Q: Which surface of the regulatory protein ArsR does this antibody Fv cover?

The target is: MEQVNAILALAALAQSTRLETFRLLVRHEPDGLPAGDIARALAVPHNTMSTHLNILARAGLVSSERRSRLIVYRADVSRLRDLTLFLVQDCCGGNADLCAPLVEALNPCRSSEKVAP

The starting Fv is: VH: EVQLVQSGAEVKKPGASVKVSCKASGYTFNLHSMHWVRQAPGQGLEWIGGINPEYGNAKYRRKFQGRVTMTADTSTSTVYMELSSLRSEDTAVYYCTRLASSFIEYFLDYWGQGTLVTVSS VL: DVQVTQSPSSLSASVGDRVTITCRSSQSISPYYGGVDLSWYLHKPGKAPQLLIYGVSRRASGVPDRFSGSGSGTDFTLTISSLQPEDFATYYCLQDDLGTLTFGQGTKVEIK

Predicted complex (target, then binder):
């Protein structure tokens, strides 16, 4: 990931509604949500939600697709992964102890000692 | 720490309106929606609606639509719930409560002390 | 709209008993991998409700280990592994469906 794309992604997430929108869409993978459902869930005016989704989409953090009569948005989790790797890439330049706790903390979604849904 | 302080008890006649306030402190007011929940005598908890204070946008349970209005004043960190056309069955304790989120979950983490609204002839 | 049904409506138990309360949703909670917005609350007369469990199974800060939550799909459970005298209360589950909140009708736990 190039630095300019990392800055764009960080800037897109640096707003409360956009941050919460991204987290909501991650939760609703792989199905995603229509913009109206996101606006309803977060109690955000529809035109304001469309503006936020456009900003996230330009940053590559969400994508949209037509399903039936609706435009459905999904989080681009691979973009989040690439951003995270960009941020920690230079962390290992001489201190593995610094990186190890961070890497462990970034795996909460993968691990399950019980049947995961 | 996080506190939600509600206005005092109210006694109203049928057909009147009541406006209950909820003053928030100890957190960034605009980052959490505020919700109202009531409990009538002998009944369970009932969600009335919620407001996003950043935009002033509110959402109500269908049965209250048209009778309830929620507003937020960001300068005082206060949320208001107004219920109109009161009936005896609106007699209840009314709570304000904050919606919080973790990584993927939403929940009501802090609650006001409750406001008793009594509707009697 | 989603309906949420708790069972039992009330129960009596002795100190030290294991208590189980169930919560069932009438519609598919759009559960996706990693969770469902279901939380549990304790409510005592004259006091505000108190969060116990969120995200099906996560204990809120300061909640004793005897409280646990589980479940998936439409069926969810709150368990109190060893009932204490202070656990006398009414318990509610709450489902959040895209910003629409629905409480179960409540389960009154009476300690014998």

A: A largely helical patch with adjoining loops. Target residues go unprefixed, H: and L: mark the binder's heavy and light chains, and numbering runs sequentially along each. CDR-H2 covers Gln15 to Thr17 and Leu42 to Pro45, while CDR-H3 lies along the helix bearing Glu20, Arg23 and Arg27. L:Asp37 forms a salt bridge with Arg27, and L:Leu98 rests against Leu33, Asp37 and Ala41. All structures and outcomes here are computed predictions, unconfirmed by experiment.

Q: H:Ile104 leans on Arg27 and hydrogen-bonds to it through the backbone. What does H:Ile104 to Phe do?

A: The modelled interface improves, and this candidate becomes the current lead. Phe keeps both interactions and also reaches Arg23, probably because a broad ring can lie against both long arginine side chains.

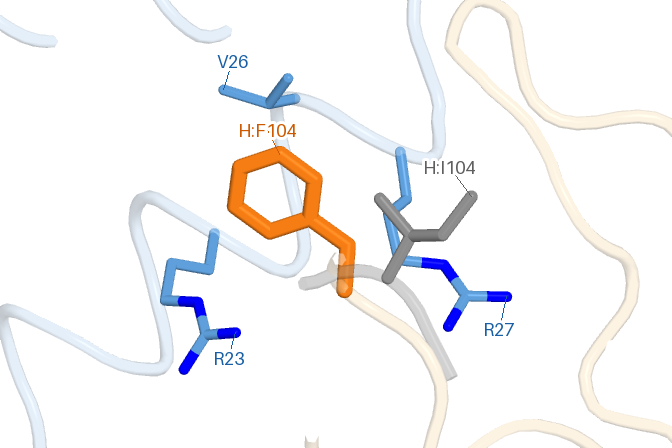
H:Ile104 to Phe, with the old side chain gray, the new one orange, and target residues Arg23, Val26 and Arg27 blue. Each close-up shows one of several predicted models, with close polar atoms joined by dashes; the text counts only contacts that most of the models share.

Q: L:Gly35 only grazes Arg27. What about L:Gly35 to Glu?

A: Predicted binding is much weaker, and the binder cannot be placed reliably. An acid near arginine looks attractive, but this loop may need glycine's small size or flexibility.

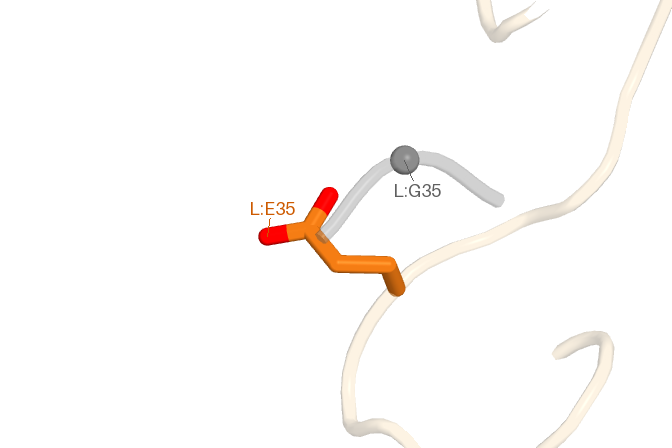
L:Gly35 to Glu, overlaid on the earlier pose, with no target residue near enough to draw.

Q: And L:Tyr33 to Val, where the tyrosine brushes Val26?

A: Predicted binding holds steady, so the current lead stays. Val meets Glu29, while H:Tyr106 settles against Glu20 and L:Leu98 against Arg40, with no net benefit.

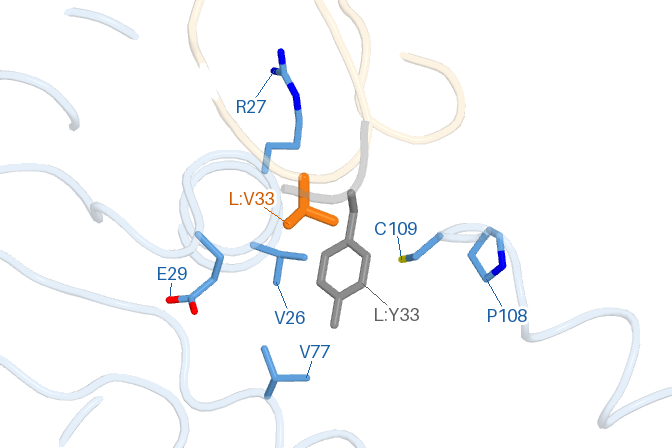
L:Tyr33 to Val, with target residues including Val26, Arg27 and Glu29.

Q: L:Gly99 lightly touches Ala41. How does L:Gly99 to Val fare?

A: The modelled interface deteriorates sharply, leaving no trustworthy pose. A branched side chain may crowd the target or distort the loop carrying L:Leu98.

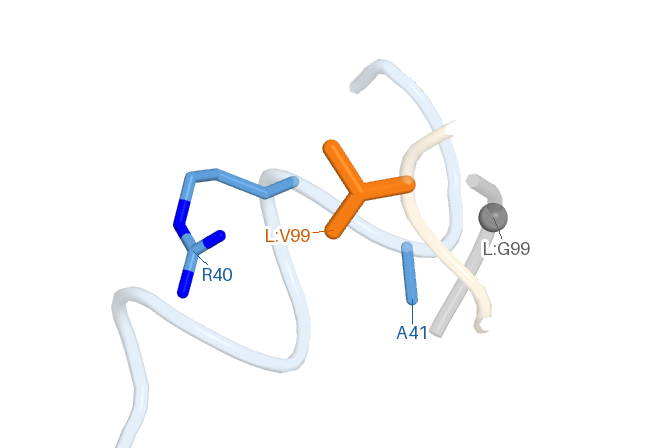
L:Gly99 to Val beside Arg40 and Ala41.

Q: H:Glu54 hydrogen-bonds to Gln15 and Ser16. What follows from H:Glu54 to His?

A: Far weaker predicted binding, with the binder's placement uncertain. The ring probably cannot reproduce the reach and hydrogen-bonding geometry of the carboxylate.

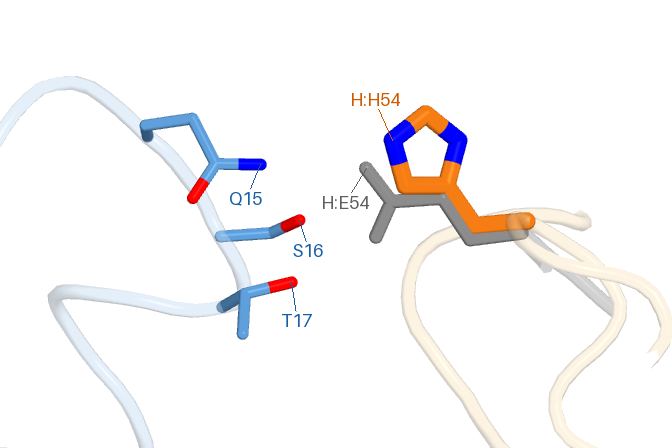
H:Glu54 to His beside Gln15, Ser16 and Thr17.

Q: With those same two partners, what about H:Glu54 to Ser?

A: Predicted binding is weaker, though less so than with His. Ser makes no lasting contact and is presumably too short to span the gap, so Glu stays.

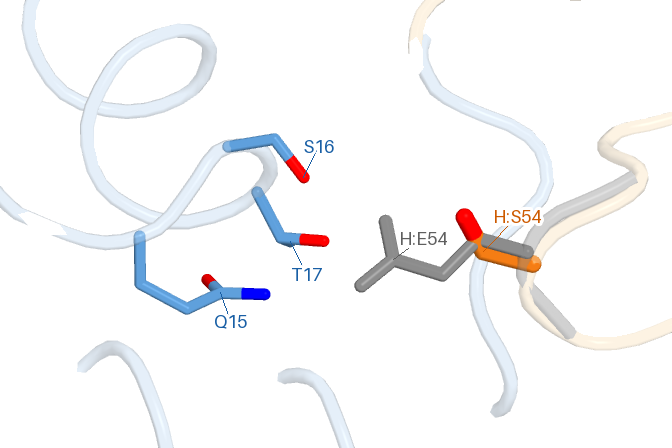
H:Glu54 to Ser beside Gln15, Ser16 and Thr17.

Q: H:Asn52 hydrogen-bonds to the Leu42 backbone and sits against Ala43. What does H:Asn52 to Ser give?

A: A large deterioration in the modelled interface, and no dependable pose. Ser is also polar, but its shorter side chain may miss the backbone that the amide reaches.

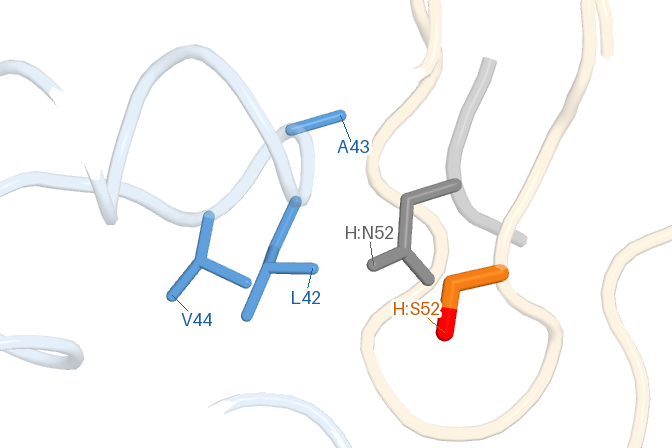
H:Asn52 to Ser near Leu42, Ala43 and Val44.

Q: H:Glu105 makes only glancing contact with Arg27. What happens with H:Glu105 to Gly?

A: Predicted binding is much stronger, and the swap joins H:Phe104 in the current lead. Gly itself still just skims Arg27, but the pose shifts. H:Ser101 gains a hydrogen bond to Glu20 and H:Tyr106 presses against that residue, while H:Phe104 lets go of Arg27. Glycine's backbone freedom plausibly lets the loop settle toward Glu20.

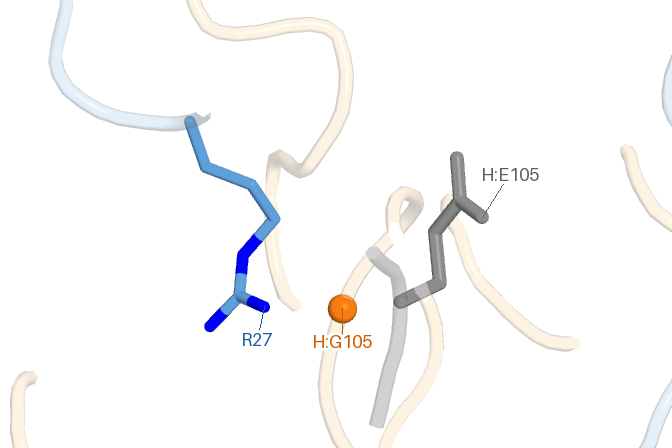
H:Glu105 to Gly beside Arg27.

Q: L:Tyr32 now rests on Pro30. How does L:Tyr32 to Trp compare?

A: The modelled interface is about as good, and the swap is not kept. Trp also rests on Pro30, and H:Phe103 picks up Val26, but the larger ring apparently adds little.

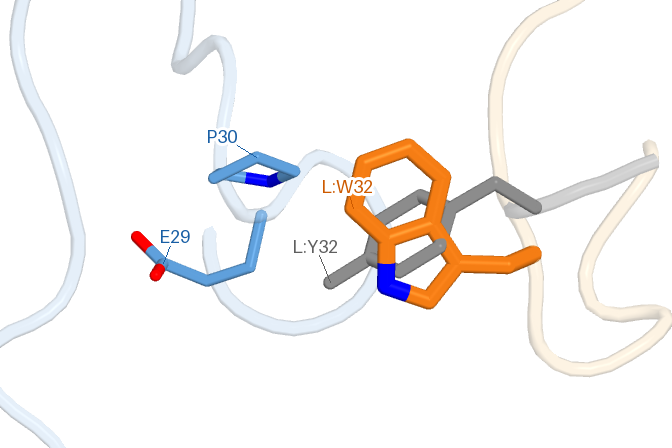
L:Tyr32 to Trp near Glu29 and Pro30.

Q: And L:Tyr32 to Thr, taking away the ring that meets Pro30?

A: Predicted binding is essentially unchanged, and Tyr stays. Thr hydrogen-bonds to the Arg27 backbone instead, which may offset the lost contact.

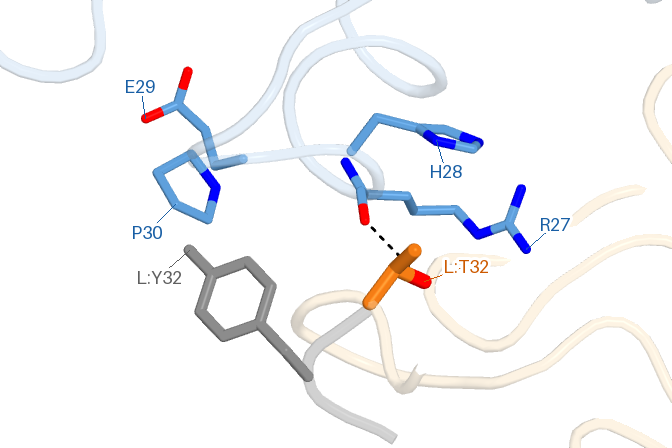
L:Tyr32 to Thr alongside Arg27, His28, Glu29 and Pro30.

Q: L:Arg58 brushes Glu113 and Lys114. What does L:Arg58 to Asn do?

A: It makes no real difference to predicted binding, so the current lead stands. Asn has no persistent target contact, while H:Ser101 gains a hydrogen bond to Arg23. The arginine's marginal contacts seem dispensable.

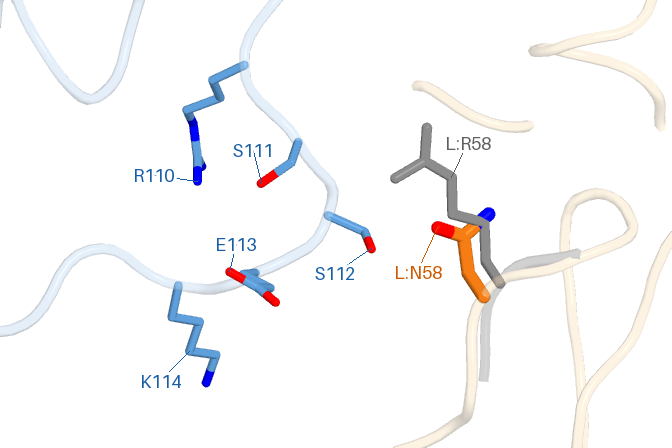
L:Arg58 to Asn near the stretch from Arg110 to Lys114.

Q: H:Gly105 skims Arg27. What about H:Gly105 to Trp?

A: The modelled interface deteriorates. Trp and H:Phe104 both lie against Arg27, and the L:Gly35 backbone hydrogen-bonds to it, but H:Ser101 loses its bond to Glu20. This suggests that extra contact with Arg27 cannot replace the loop arrangement glycine allows.

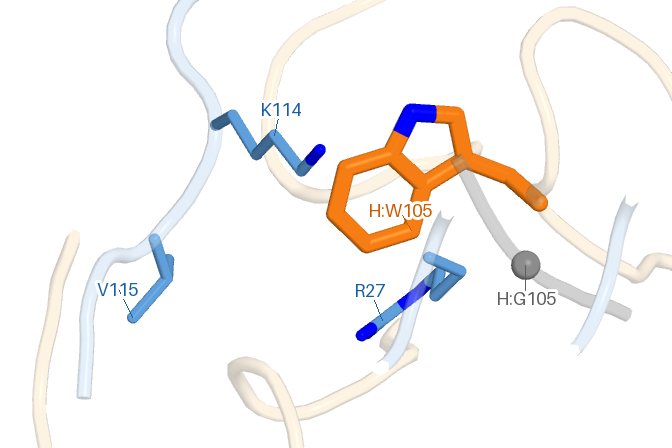
H:Gly105 to Trp with Arg27, Lys114 and Val115.

Q: At that same spot by Arg27, how does H:Gly105 to Pro fare?

A: Predicted binding is far weaker. Pro has no stable contact, and the pose moves. H:Ser102 takes up Glu20 and H:Phe104 meets Arg27, but H:Ser101 and H:Tyr106 both lose Glu20. Proline's rigid backbone likely prevents the favored loop shape, and Gly stays.

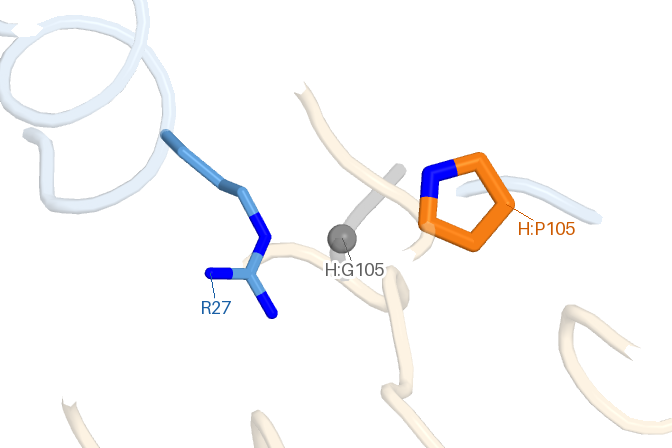
H:Gly105 to Pro beside Arg27.

Q: H:Tyr106 hydrogen-bonds to Glu20 and nestles against Glu20, Leu24 and Arg27. What comes of H:Tyr106 to Lys?

A: The modelled interface deteriorates severely. Although Lys could in principle pair with Glu20, its positive charge ends up near Arg27. Repulsion and the loss of the ring's contacts probably both contribute.

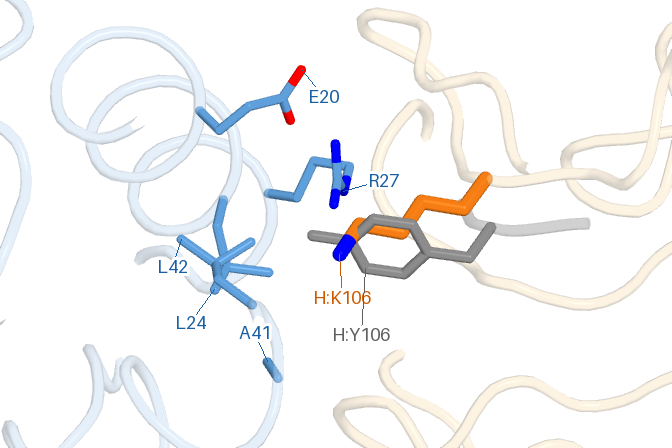
H:Tyr106 to Lys, with target residues including Glu20, Leu24 and Arg27.

Q: H:Tyr55 hydrogen-bonds to Thr17 and His52 and lies against Val44, Pro45 and Thr48. What about H:Tyr55 to Ile?

A: This candidate has much weaker predicted binding and no reliable pose. Ile is hydrophobic but lacks both the hydroxyl and the flat ring, a combination this site seems to need.

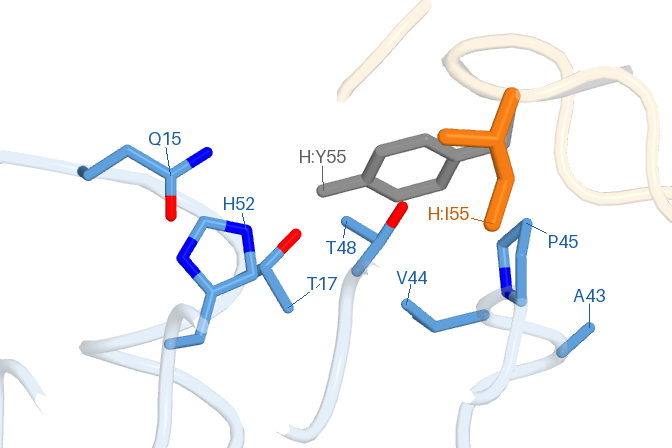
H:Tyr55 to Ile, overlaid on the earlier pose, with surroundings including Thr17, Val44, Pro45, Thr48 and His52.

Q: L:Pro31 has no consistent contact with the target. What does L:Pro31 to Lys change?

A: Predicted binding stays level, and Pro is retained. Lys only grazes Arg27, so the position is probably too peripheral to matter much.

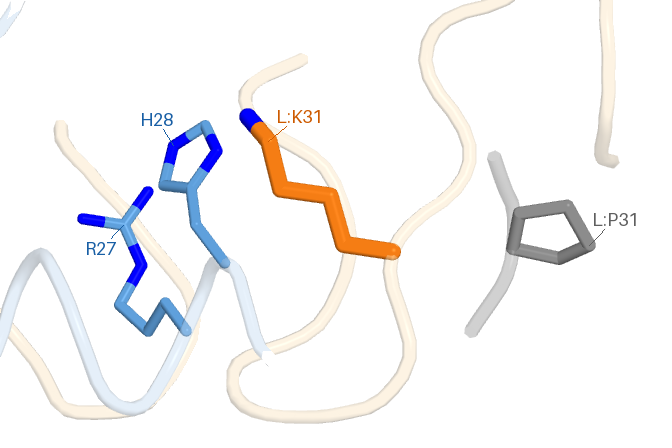
L:Pro31 to Lys near Arg27 and His28, with the old binder overlaid on the new pose.

Q: H:Ser33 also lacks a regular target partner. What happens with H:Ser33 to Ile?

A: The modelled interface improves, making this candidate the current lead. Ile reaches Leu42, likely adding hydrophobic contact where the small polar serine offers none.

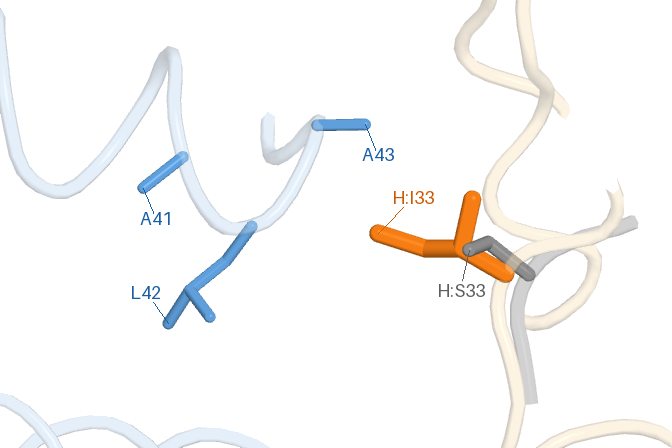
H:Ser33 to Ile beside Ala41, Leu42 and Ala43.

Q: Which candidate ranks best overall?

A: The one combining H:Ile104 to Phe, H:Glu105 to Gly and H:Ser33 to Ile. Its predicted binding is much stronger than the starting design's, and its interface is modelled with confidence.

Its sequence is: VH: EVQLVQSGAEVKKPGASVKVSCKASGYTFNLHIMHWVRQAPGQGLEWIGGINPEYGNAKYRRKFQGRVTMTADTSTSTVYMELSSLRSEDTAVYYCTRLASSFFGYFLDYWGQGTLVTVSS VL: DVQVTQSPSSLSASVGDRVTITCRSSQSISPYYGGVDLSWYLHKPGKAPQLLIYGVSRRASGVPDRFSGSGSGTDFTLTISSLQPEDFATYYCLQDDLGTLTFGQGTKVEIK

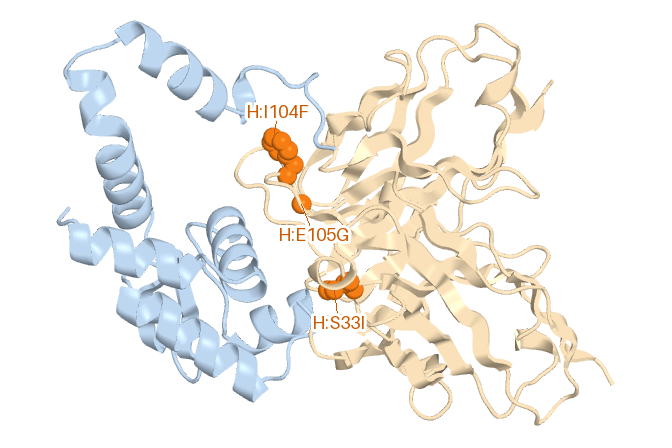
The whole final complex, with the target pale blue, the binder pale orange, and side chains that differ from the start as orange spheres.

Q: What does this target want from a binder?

A: Around Leu42 to Pro45, the predictions favor a hydrophobic side chain at H:33, an amide at H:52 to reach the target's backbone, and tyrosine at H:55, with its ring against Pro45 and hydrogen bonds to Thr17 and His52. At H:54, Glu outranks His and Ser, although its bonds to Gln15 and Ser16 are not among the final model's contacts.

Along the Glu20 to Arg27 helix, they favor an aromatic ring at H:104, flexible glycine at H:105, and hydroxyls at H:Ser101 and H:Tyr106 for Glu20. In the final model, L:Asp37 pairs with Arg27, L:Leu98 covers Leu33 and Ala41, and H:Lys59 and CDR-L3 hydrogen-bond to Arg40, though no swap tests those contacting residues directly.

The swaps at L:31, L:32, L:33 and L:58 hardly affect predicted binding. The predictions argue against Glu at L:35, Val at L:99, bulk or rigidity at H:105, positive charge at H:106 beside Arg27, and shortening the hydrogen-bonding side chains at H:52, H:54 and H:55.